Mutating a minibinder against a B box-type domain-containing protein

The target is a B box-type domain-containing protein from Thermoprotei.

Target sequence: MPIKLKGLCEVCRERPATRRCELCGRRVCDLDWRGSRCTLCELASCELCGEALSVGYCAVCGRLVCEECSVEVGVARVCKECAARAMHS

Starting binder, 94 residues: SERSRLAREAWREFMKGNYERAEELLEESGMSEREAELLIELFIKFHFFFGKRRSAEAAVILEELMSRIRSNEEAFGPYAQFFLRILEKLRELQ

A model of the two together, with the target as the first chain:
């Protein structure tokens, strides 16, 4: 009984789409929209800037981070907040 | 490295819903066509059940994703831990 996606939320597939995710372009309903992005993209968004999808996690604090908000230290990735604190101590 | 860059880009395309492009990038990084198709199919199923708020089914698919990534750690090269961490975070946000 699949419903055609035309006009429907691409996340839940049950409600009319009323928004568009700025990160992935999915059309989504109000329940699956979080201000600028859909719930799928919010799940994987950078926890420092909130504007890009994550590419890893910080070895120090565990937050998901995009490439712009992190640096590689050896084989580990460290968010710029944790890297800055290490430099100042 | 080039494998690292391709894996990151594949993840970004997958999260954007560009599944065909994500599969191409995984194959370019060295994953077999069959393995790439199976991973993409599992991600699509996870997104489907997550979107339907069928958390028990989503968790089963997530466990299958995590199990497959762990079983193929050498095939995923240096990004196996990255993918596992992302999947663990996705599970925690349910």
């Amino acid at each position: 009984m699949p419903i055609k996606l035309k006009g429907l939320c691409e996340v839940c597939r049950e409600r009319p789409a009323t928004r568009r995710c700025e990160l992935c372009g999915r059309r989504v309903c109000d329940l699956d929209w979080r201000g600028s992005r859909c719930t799928l993209c919010e799940l994987a968004s950078c926890e420092l800037c909130g504007e890009a999808l994550s590419v890893g996690y910080c070895a120090v604090c565990g937050r998901l981070v995009c490439e712009e908000c992190s640096v590689e230290v050896g084989v580990a990735r460290v968010c710029k907040e944790c890297a800055a604190r290490a430099m100042h101590s | 490295s080039e494998r690292s860059r391709l894996a990151r880009e594949a993840w970004r395309e997958f999260m954007k819903g560009n599944y065909e492009r994500a599969e191409e990038l995984l194959e370019e990084s060295g994953m077999s066509e069959r393995e790439a198709e199976l991973l993409i199919e599992l991600f699509i199923k996870f997104h489907f059940f997550f979107g339907k708020r069928r958390s028990a089914e989503a968790a089963v698919i997530l466990e299958e994703l995590m199990s497959r990534i762990r079983s193929n750690e050498e095939a995923f090269g240096p990004y196996a831990q990255f993918f596992l961490r992302i999947l663990e975070k996705l599970r925690e946000l349910q």

Every structure and outcome here is computed rather than measured.

Problem: Does the F48I, Y79Q variant bind the target more tightly than the starting binder, our first template?

Solution: No; predicted binding is weaker, and the template stays. Binder Ile48 lies against target Arg13 as Phe48 does, and Gln79 grazes target Val55 where Tyr79 has no steady partner. Elsewhere the binder gains hydrogen bonds to target Arg26 and packing on Cys41, but loses packing on Cys24 and a hydrogen bond to the Cys12 backbone. This mixed exchange does not clearly explain the decline.

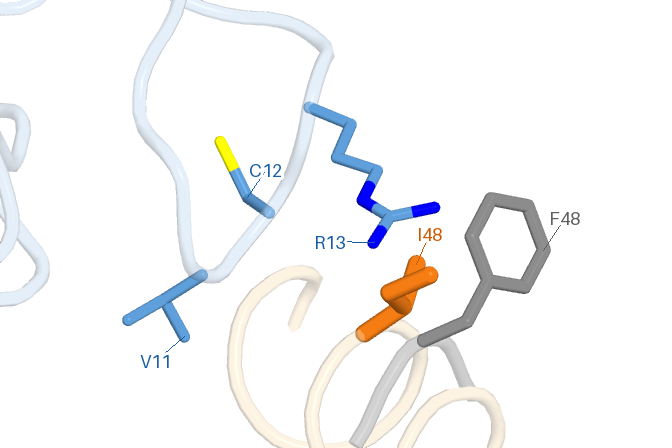
F48I beside target Val11, Cys12 and Arg13, with the old side chain gray, the new one orange and target residues blue. Dashes in these pictures mark polar contacts in a single prediction; the text counts only contacts that most of the models share.

Problem: If the R53F, L93I variant were made, would it lose grip on the target?

Solution: Yes, its predicted grip loosens sharply, with no reliable docking, so the template stands. Binder Arg53, in a loop, forms a salt bridge with target Asp32, though it also sits near positive Arg15. Phenylalanine removes both repulsion and attraction. In helix 5, isoleucine branches closer to the backbone than Leu93 and may fit target Leu43 less well.

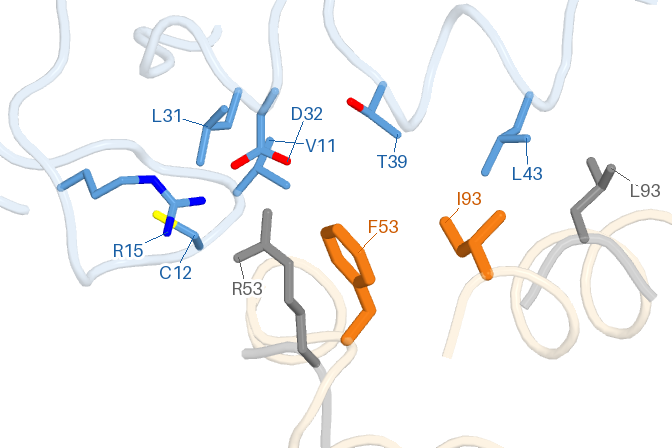
R53F and L93I with target Arg15, Asp32 and Leu43.

Problem: How do H47Y, F48Y and R85V affect recognition of the target?

Solution: Predicted recognition suffers badly, and the variant is set aside without a convincing pose. In the template, binder His47 rests on target Leu40, Phe48 on Arg13 and Arg85 on Tyr57. The tyrosines add bulk to helix 3, while valine is short and a poor helix former. Any of these changes could be responsible.

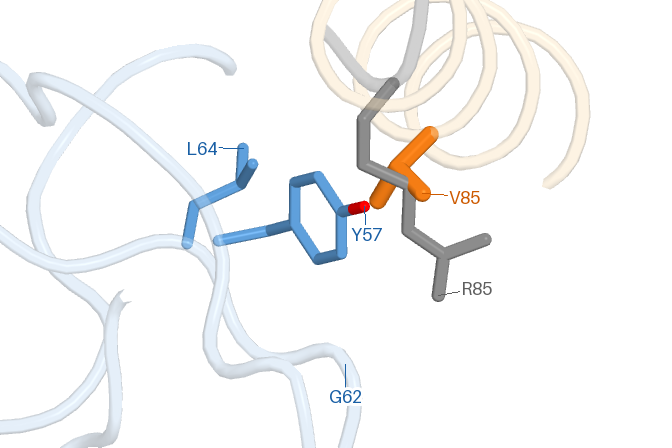
R85V with target Tyr57, Gly62 and Leu64.

Problem: Do R12Q and K89N reduce the binder's affinity?

Solution: Yes, predicted affinity decreases, and neither is kept. Binder Arg12 in helix 1 pairs with target Glu67, while Lys89 in helix 5 pairs with Glu47 and lies along Leu64. Neutral Gln12 finds no steady partner, and short Asn89 only brushes the surface. Losing two salt bridges probably outweighs new packing on target Cys41 and Tyr57.

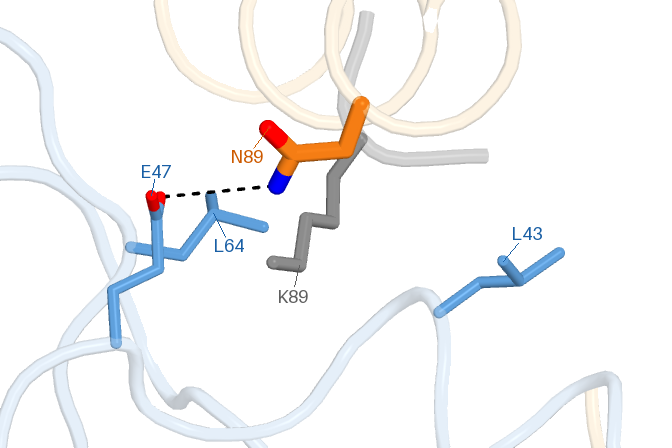
K89N with target Leu43, Glu47 and Leu64, the old binder laid onto the new pose.

Problem: Should I expect H47N, Q81E and F82W to leave binding intact, or change it?

Solution: Expect a large change for the worse; no dependable complex emerges, and the template remains. Binder Phe82 lies against the target strand at Val55 and Gly56, where a larger tryptophan may not fit. Glu81 also brings charge to the contact with target Tyr57, and Asn47 offers target Leu40 less surface than histidine does.

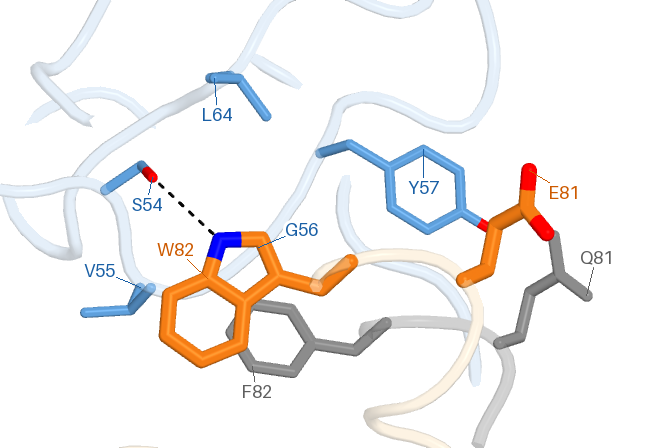
F82W and Q81E with target Val55, Gly56 and Tyr57.

Problem: Does the Q81Y, F82Y variant bind more tightly than the template?

Solution: No; predicted binding is far weaker, its placement is uncertain, and it is dropped. Binder Gln81 and Phe82 together cover target Val55 to Tyr57. A ring at 81 could crowd that strand, or the hydroxyl at 82 could be buried without a partner.

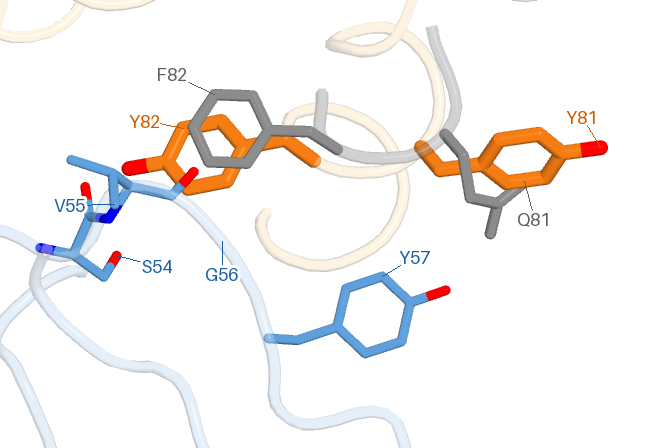
F82Y and Q81Y with target Val55, Gly56 and Tyr57, the variant laid onto the earlier design's pose.

Problem: Would a variant carrying M15L, K16M and K52P lose its grip?

Solution: Yes, the modelled grip loosens greatly, leaving no trustworthy pose, and the template is unchanged. Binder Met15 touches target Leu53 and hydrogen-bonds through its backbone to Arg26, while Lys16 touches Cys24. Binder Lys52 bonds to the target Cys12 backbone and pairs with Glu14. Proline removes that charge and may distort helix 3, though the two helix 1 mutations could also contribute.

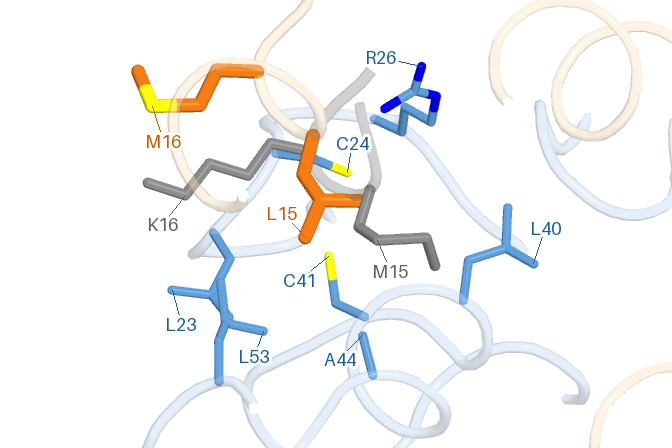
M15L and K16M with target Cys24, Arg26 and Leu53.

Problem: What do R8E and R85W do to recognition?

Solution: Recognition is predicted to suffer severely, with no settled docking, so both are discarded. Binder Arg8 lies on target Val55 and pairs with Glu67. Glutamate might suit nearby target Arg77, but it would face a like charge in Glu67. Meanwhile, rigid Trp85 may be unable to lie along target Tyr57 as flexible arginine does.

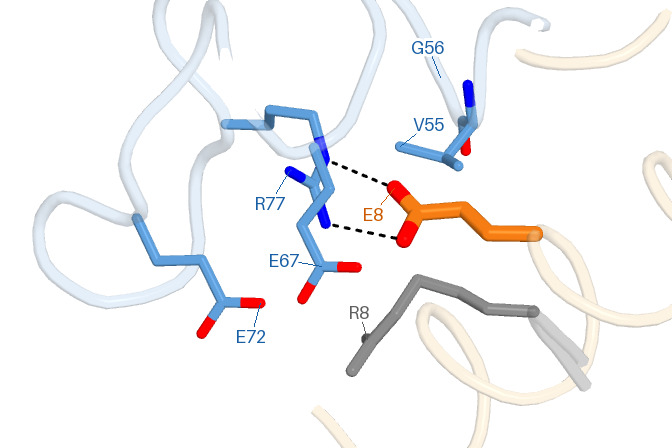
R8E with target Val55, Glu67 and Arg77.

Problem: Do G17Q and L90F reduce affinity for the target?

Solution: No, predicted affinity increases, and this variant becomes the template. Binder Gly17, in a loop, hardly reaches target Arg26; glutamine lies against it and hydrogen-bonds to Glu10. In helix 5, Phe90 covers target Leu40 as well as Leu43, which Leu90 already touches. Both plausibly fill unused space, offsetting lost contacts with target Thr39 and the Cys12 backbone.

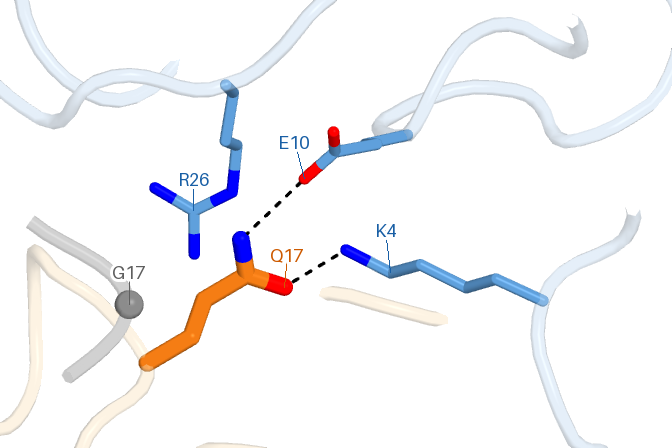
G17Q with target Lys4, Glu10 and Arg26.

Problem: Should I expect Q17G, F48I and K52S to preserve binding or alter it?

Solution: Expect it to become much worse, with no credible pose; the template stays. Restoring glycine removes the binder's side-chain contacts with target Glu10 and Arg26. Serine cannot replace the salt bridge from binder Lys52 to target Glu14, and Ile48 offers Arg13 less surface. Thinning several contacts together may be too much.

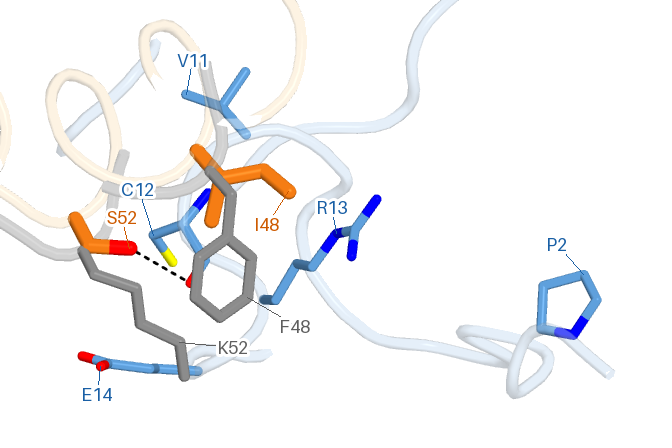
K52S and F48I with target Arg13 and Glu14.

Problem: Does the Y19F, F48D variant bind more tightly?

Solution: No, predicted binding is essentially unchanged, and the template is retained. Binder Phe19 gives up tyrosine's faint contact with target Arg26. Asp48 only skims target Val11 and Arg13, and binder Lys52 loses its salt bridge to Glu14. Perhaps a negative charge near Arg13 compensates, but the ring at 48 appears dispensable here.

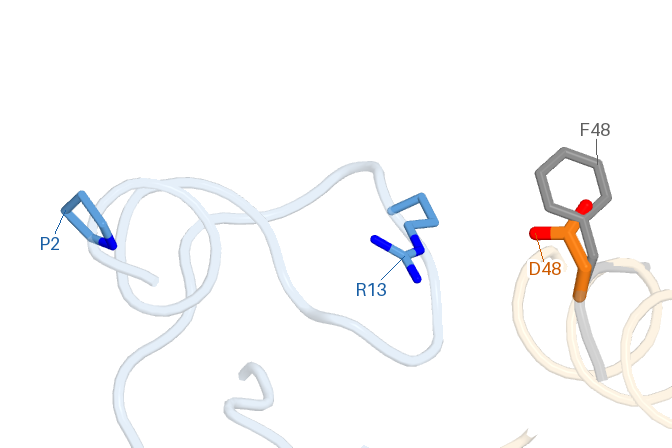
F48D with target Pro2 and Arg13.

Problem: Would F48I with K52R cost the binder grip?

Solution: Yes, its predicted grip loosens, so neither is carried forward. Binder Ile48 makes only glancing contact with target Arg13. Arg52 keeps lysine's charge and its packing on Arg13, but not its bridge to Glu14, and binder Phe90 slips off target Leu40. The previous variant loses that bridge without penalty, so it is unlikely to be the whole explanation.

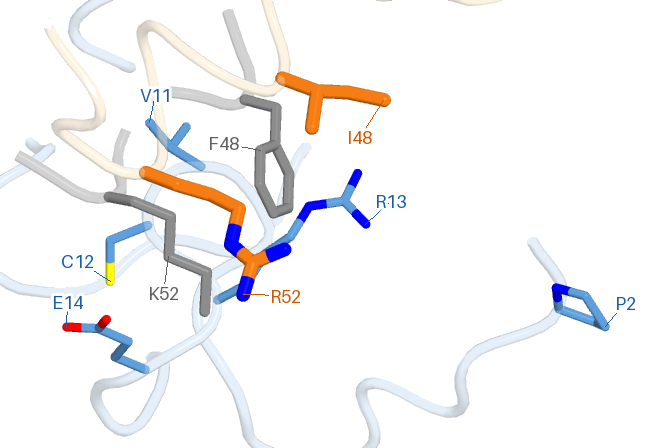
K52R and F48I with target Arg13 and Glu14.

Problem: Could you explain the effect of I44V and F76L on recognition?

Solution: Predicted recognition improves, making this the new template. Neither binder position, 44 in helix 3 or 76 in helix 4, touches the target steadily before or after, so contacts do not explain the gain. Smaller hydrophobic side chains might let the helices settle differently.

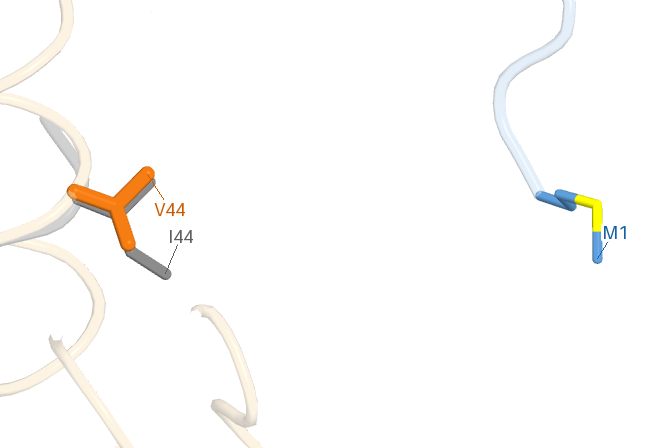
I44V with target Met1.

Problem: Do E35D, H47M and I86L lower affinity?

Solution: Yes, computed affinity falls, and the template holds. Binder position 35 has no steady target contact either way, and Met47 rests on target Leu40 as histidine does. Leu86 trades isoleucine's contact with target Leu64 for Ala44, while binder Lys89 gains a hydrogen bond to the Leu43 backbone. These shifts identify no clear culprit.

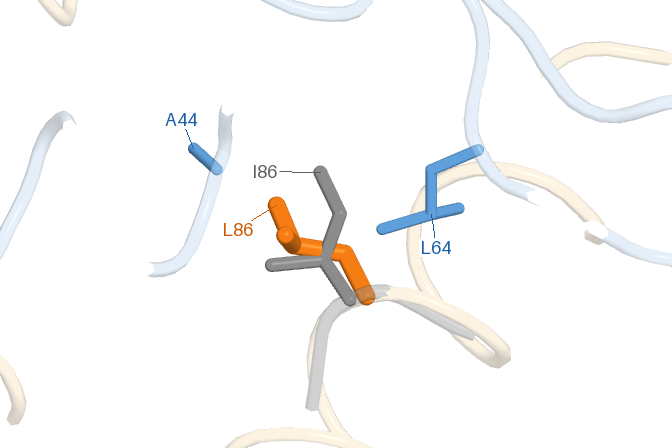
I86L with target Ala44 and Leu64.

Problem: Should I expect Y19D and R85A to leave binding as it is?

Solution: No, expect a change for the worse; the variant is not adopted. Binder Ala85 merely grazes target Leu64 and loses arginine's packing on Tyr57, suggesting that this contact needs a long side chain. Asp19 also loses a marginal contact with target Arg26 and might unsettle the binder's helix 2.

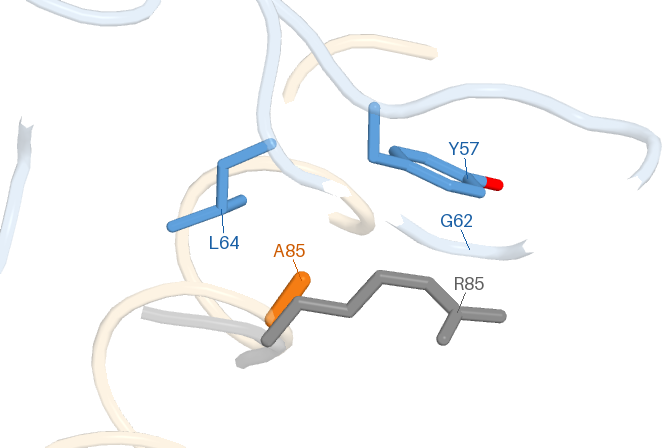
R85A with target Tyr57, Gly62 and Leu64.

Problem: Does the P78N, Y79Q, I86L variant bind more tightly than the template?

Solution: Yes, it is predicted to bind more tightly and becomes the template. In helix 5, binder Pro78 scarcely meets target Tyr57, whereas Asn78 hydrogen-bonds to the Val75 backbone. Leu86 reaches target Ala44 while keeping Leu64. Gln79 gives up the packing and backbone hydrogen bond that Tyr79 has by now with target Val55, but binder Trp11 gains packing on Val55 and Leu53, and Lys89 bonds to the Leu43 backbone. Y79Q and I86L each appear in an earlier, weaker variant, so the benefit may come from Asn78 or from the combination.

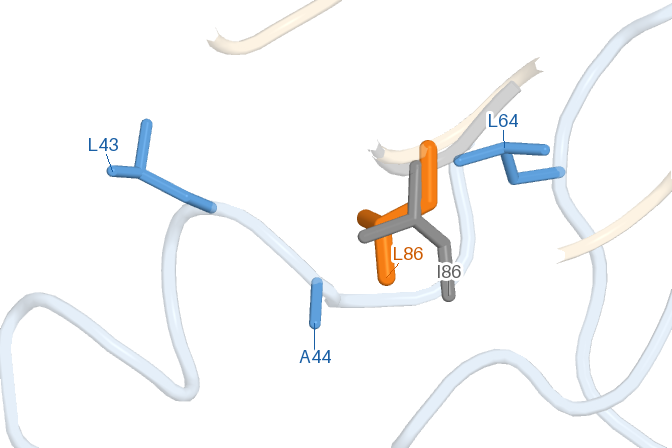
I86L with target Leu43, Ala44 and Leu64.

Problem: If Q17W, G51M and F82W were introduced, would the binder lose grip?

Solution: Yes, the predicted loss is large, with no well-defined complex, and the template stays. Trp17 replaces the binder glutamine that bonds to target Glu10, and Met51 adds bulk where glycine sits near target Val11 and Cys12. Binder Phe82 already nestles among target Ser54, Val55, Gly56 and Leu64, so tryptophan may overfill that site.

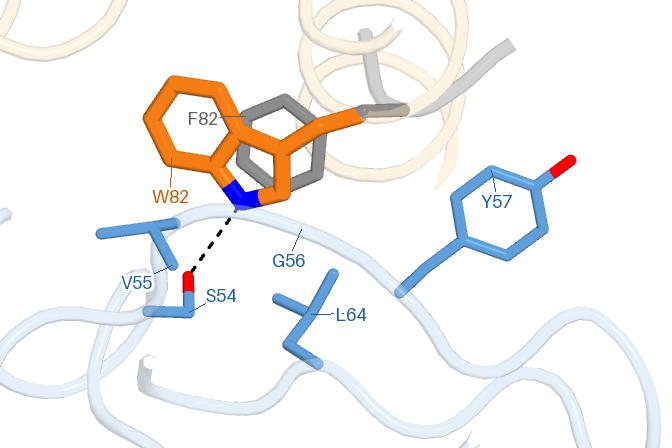
F82W with target Ser54, Val55, Gly56 and Leu64.

Problem: How do R85W and L93I affect recognition?

Solution: Predicted recognition suffers heavily, no firm pose is found, and both are rejected. Binder Arg85 lies on target Tyr57 and Leu93 on Leu43, and either replacement may be the wrong shape. Each also appears in an earlier variant with a large loss, but neither is tested alone.

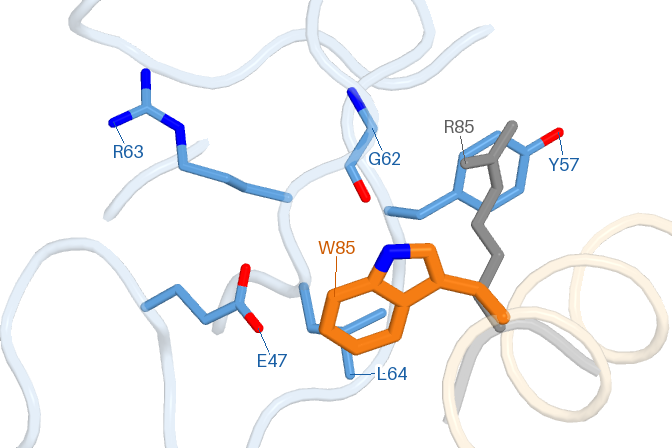
R85W with target Tyr57, Gly62 and Leu64, the variant laid onto the earlier design's pose.

The best design carries G17Q, I44V, F76L, P78N, Y79Q, I86L and L90F. It has a confidently modelled interface and is predicted to bind far better than the start.

Final sequence: SERSRLAREAWREFMKQNYERAEELLEESGMSEREAELLIELFVKFHFFFGKRRSAEAAVILEELMSRIRSNEEALGNQAQFFLRLLEKFRELQ

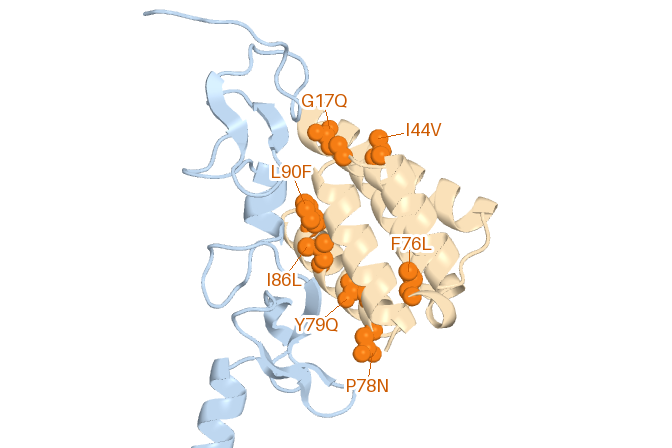
The final complex, target pale blue and binder pale orange, with side chains that differ from the start as orange spheres.

The predictions favor a close-fitting hydrophobic centre. Binder Trp11 and Met15 cover target Leu53 and its surroundings, Phe82 sits on Ser54 to Gly56, and Leu86 bridges Ala44 and Leu64. Binder Phe50, Phe90 and Leu93 gather around target Leu43, with His47 on Leu40.

Around that centre, they favor long positive side chains: binder Arg8 and Arg12 for target Glu67, Arg53 for Asp32, Lys89 for Glu47, and Arg85 along Tyr57. Neutral amides suit the edges, with binder Gln17 bonding to target Glu10 and Asn78 to the Val75 backbone. Smaller hydrophobic residues at binder positions 44 and 76 are favored as a pair, while 48 can tolerate aspartate.

The predictions argue against enlarging binder Phe82, replacing Arg85 with a short or bulky residue, putting isoleucine at 48 or 93, replacing Lys52, and removing the positive charges that face the target's glutamates. Because every variant combines mutations, these preferences are inferences from groups of changes.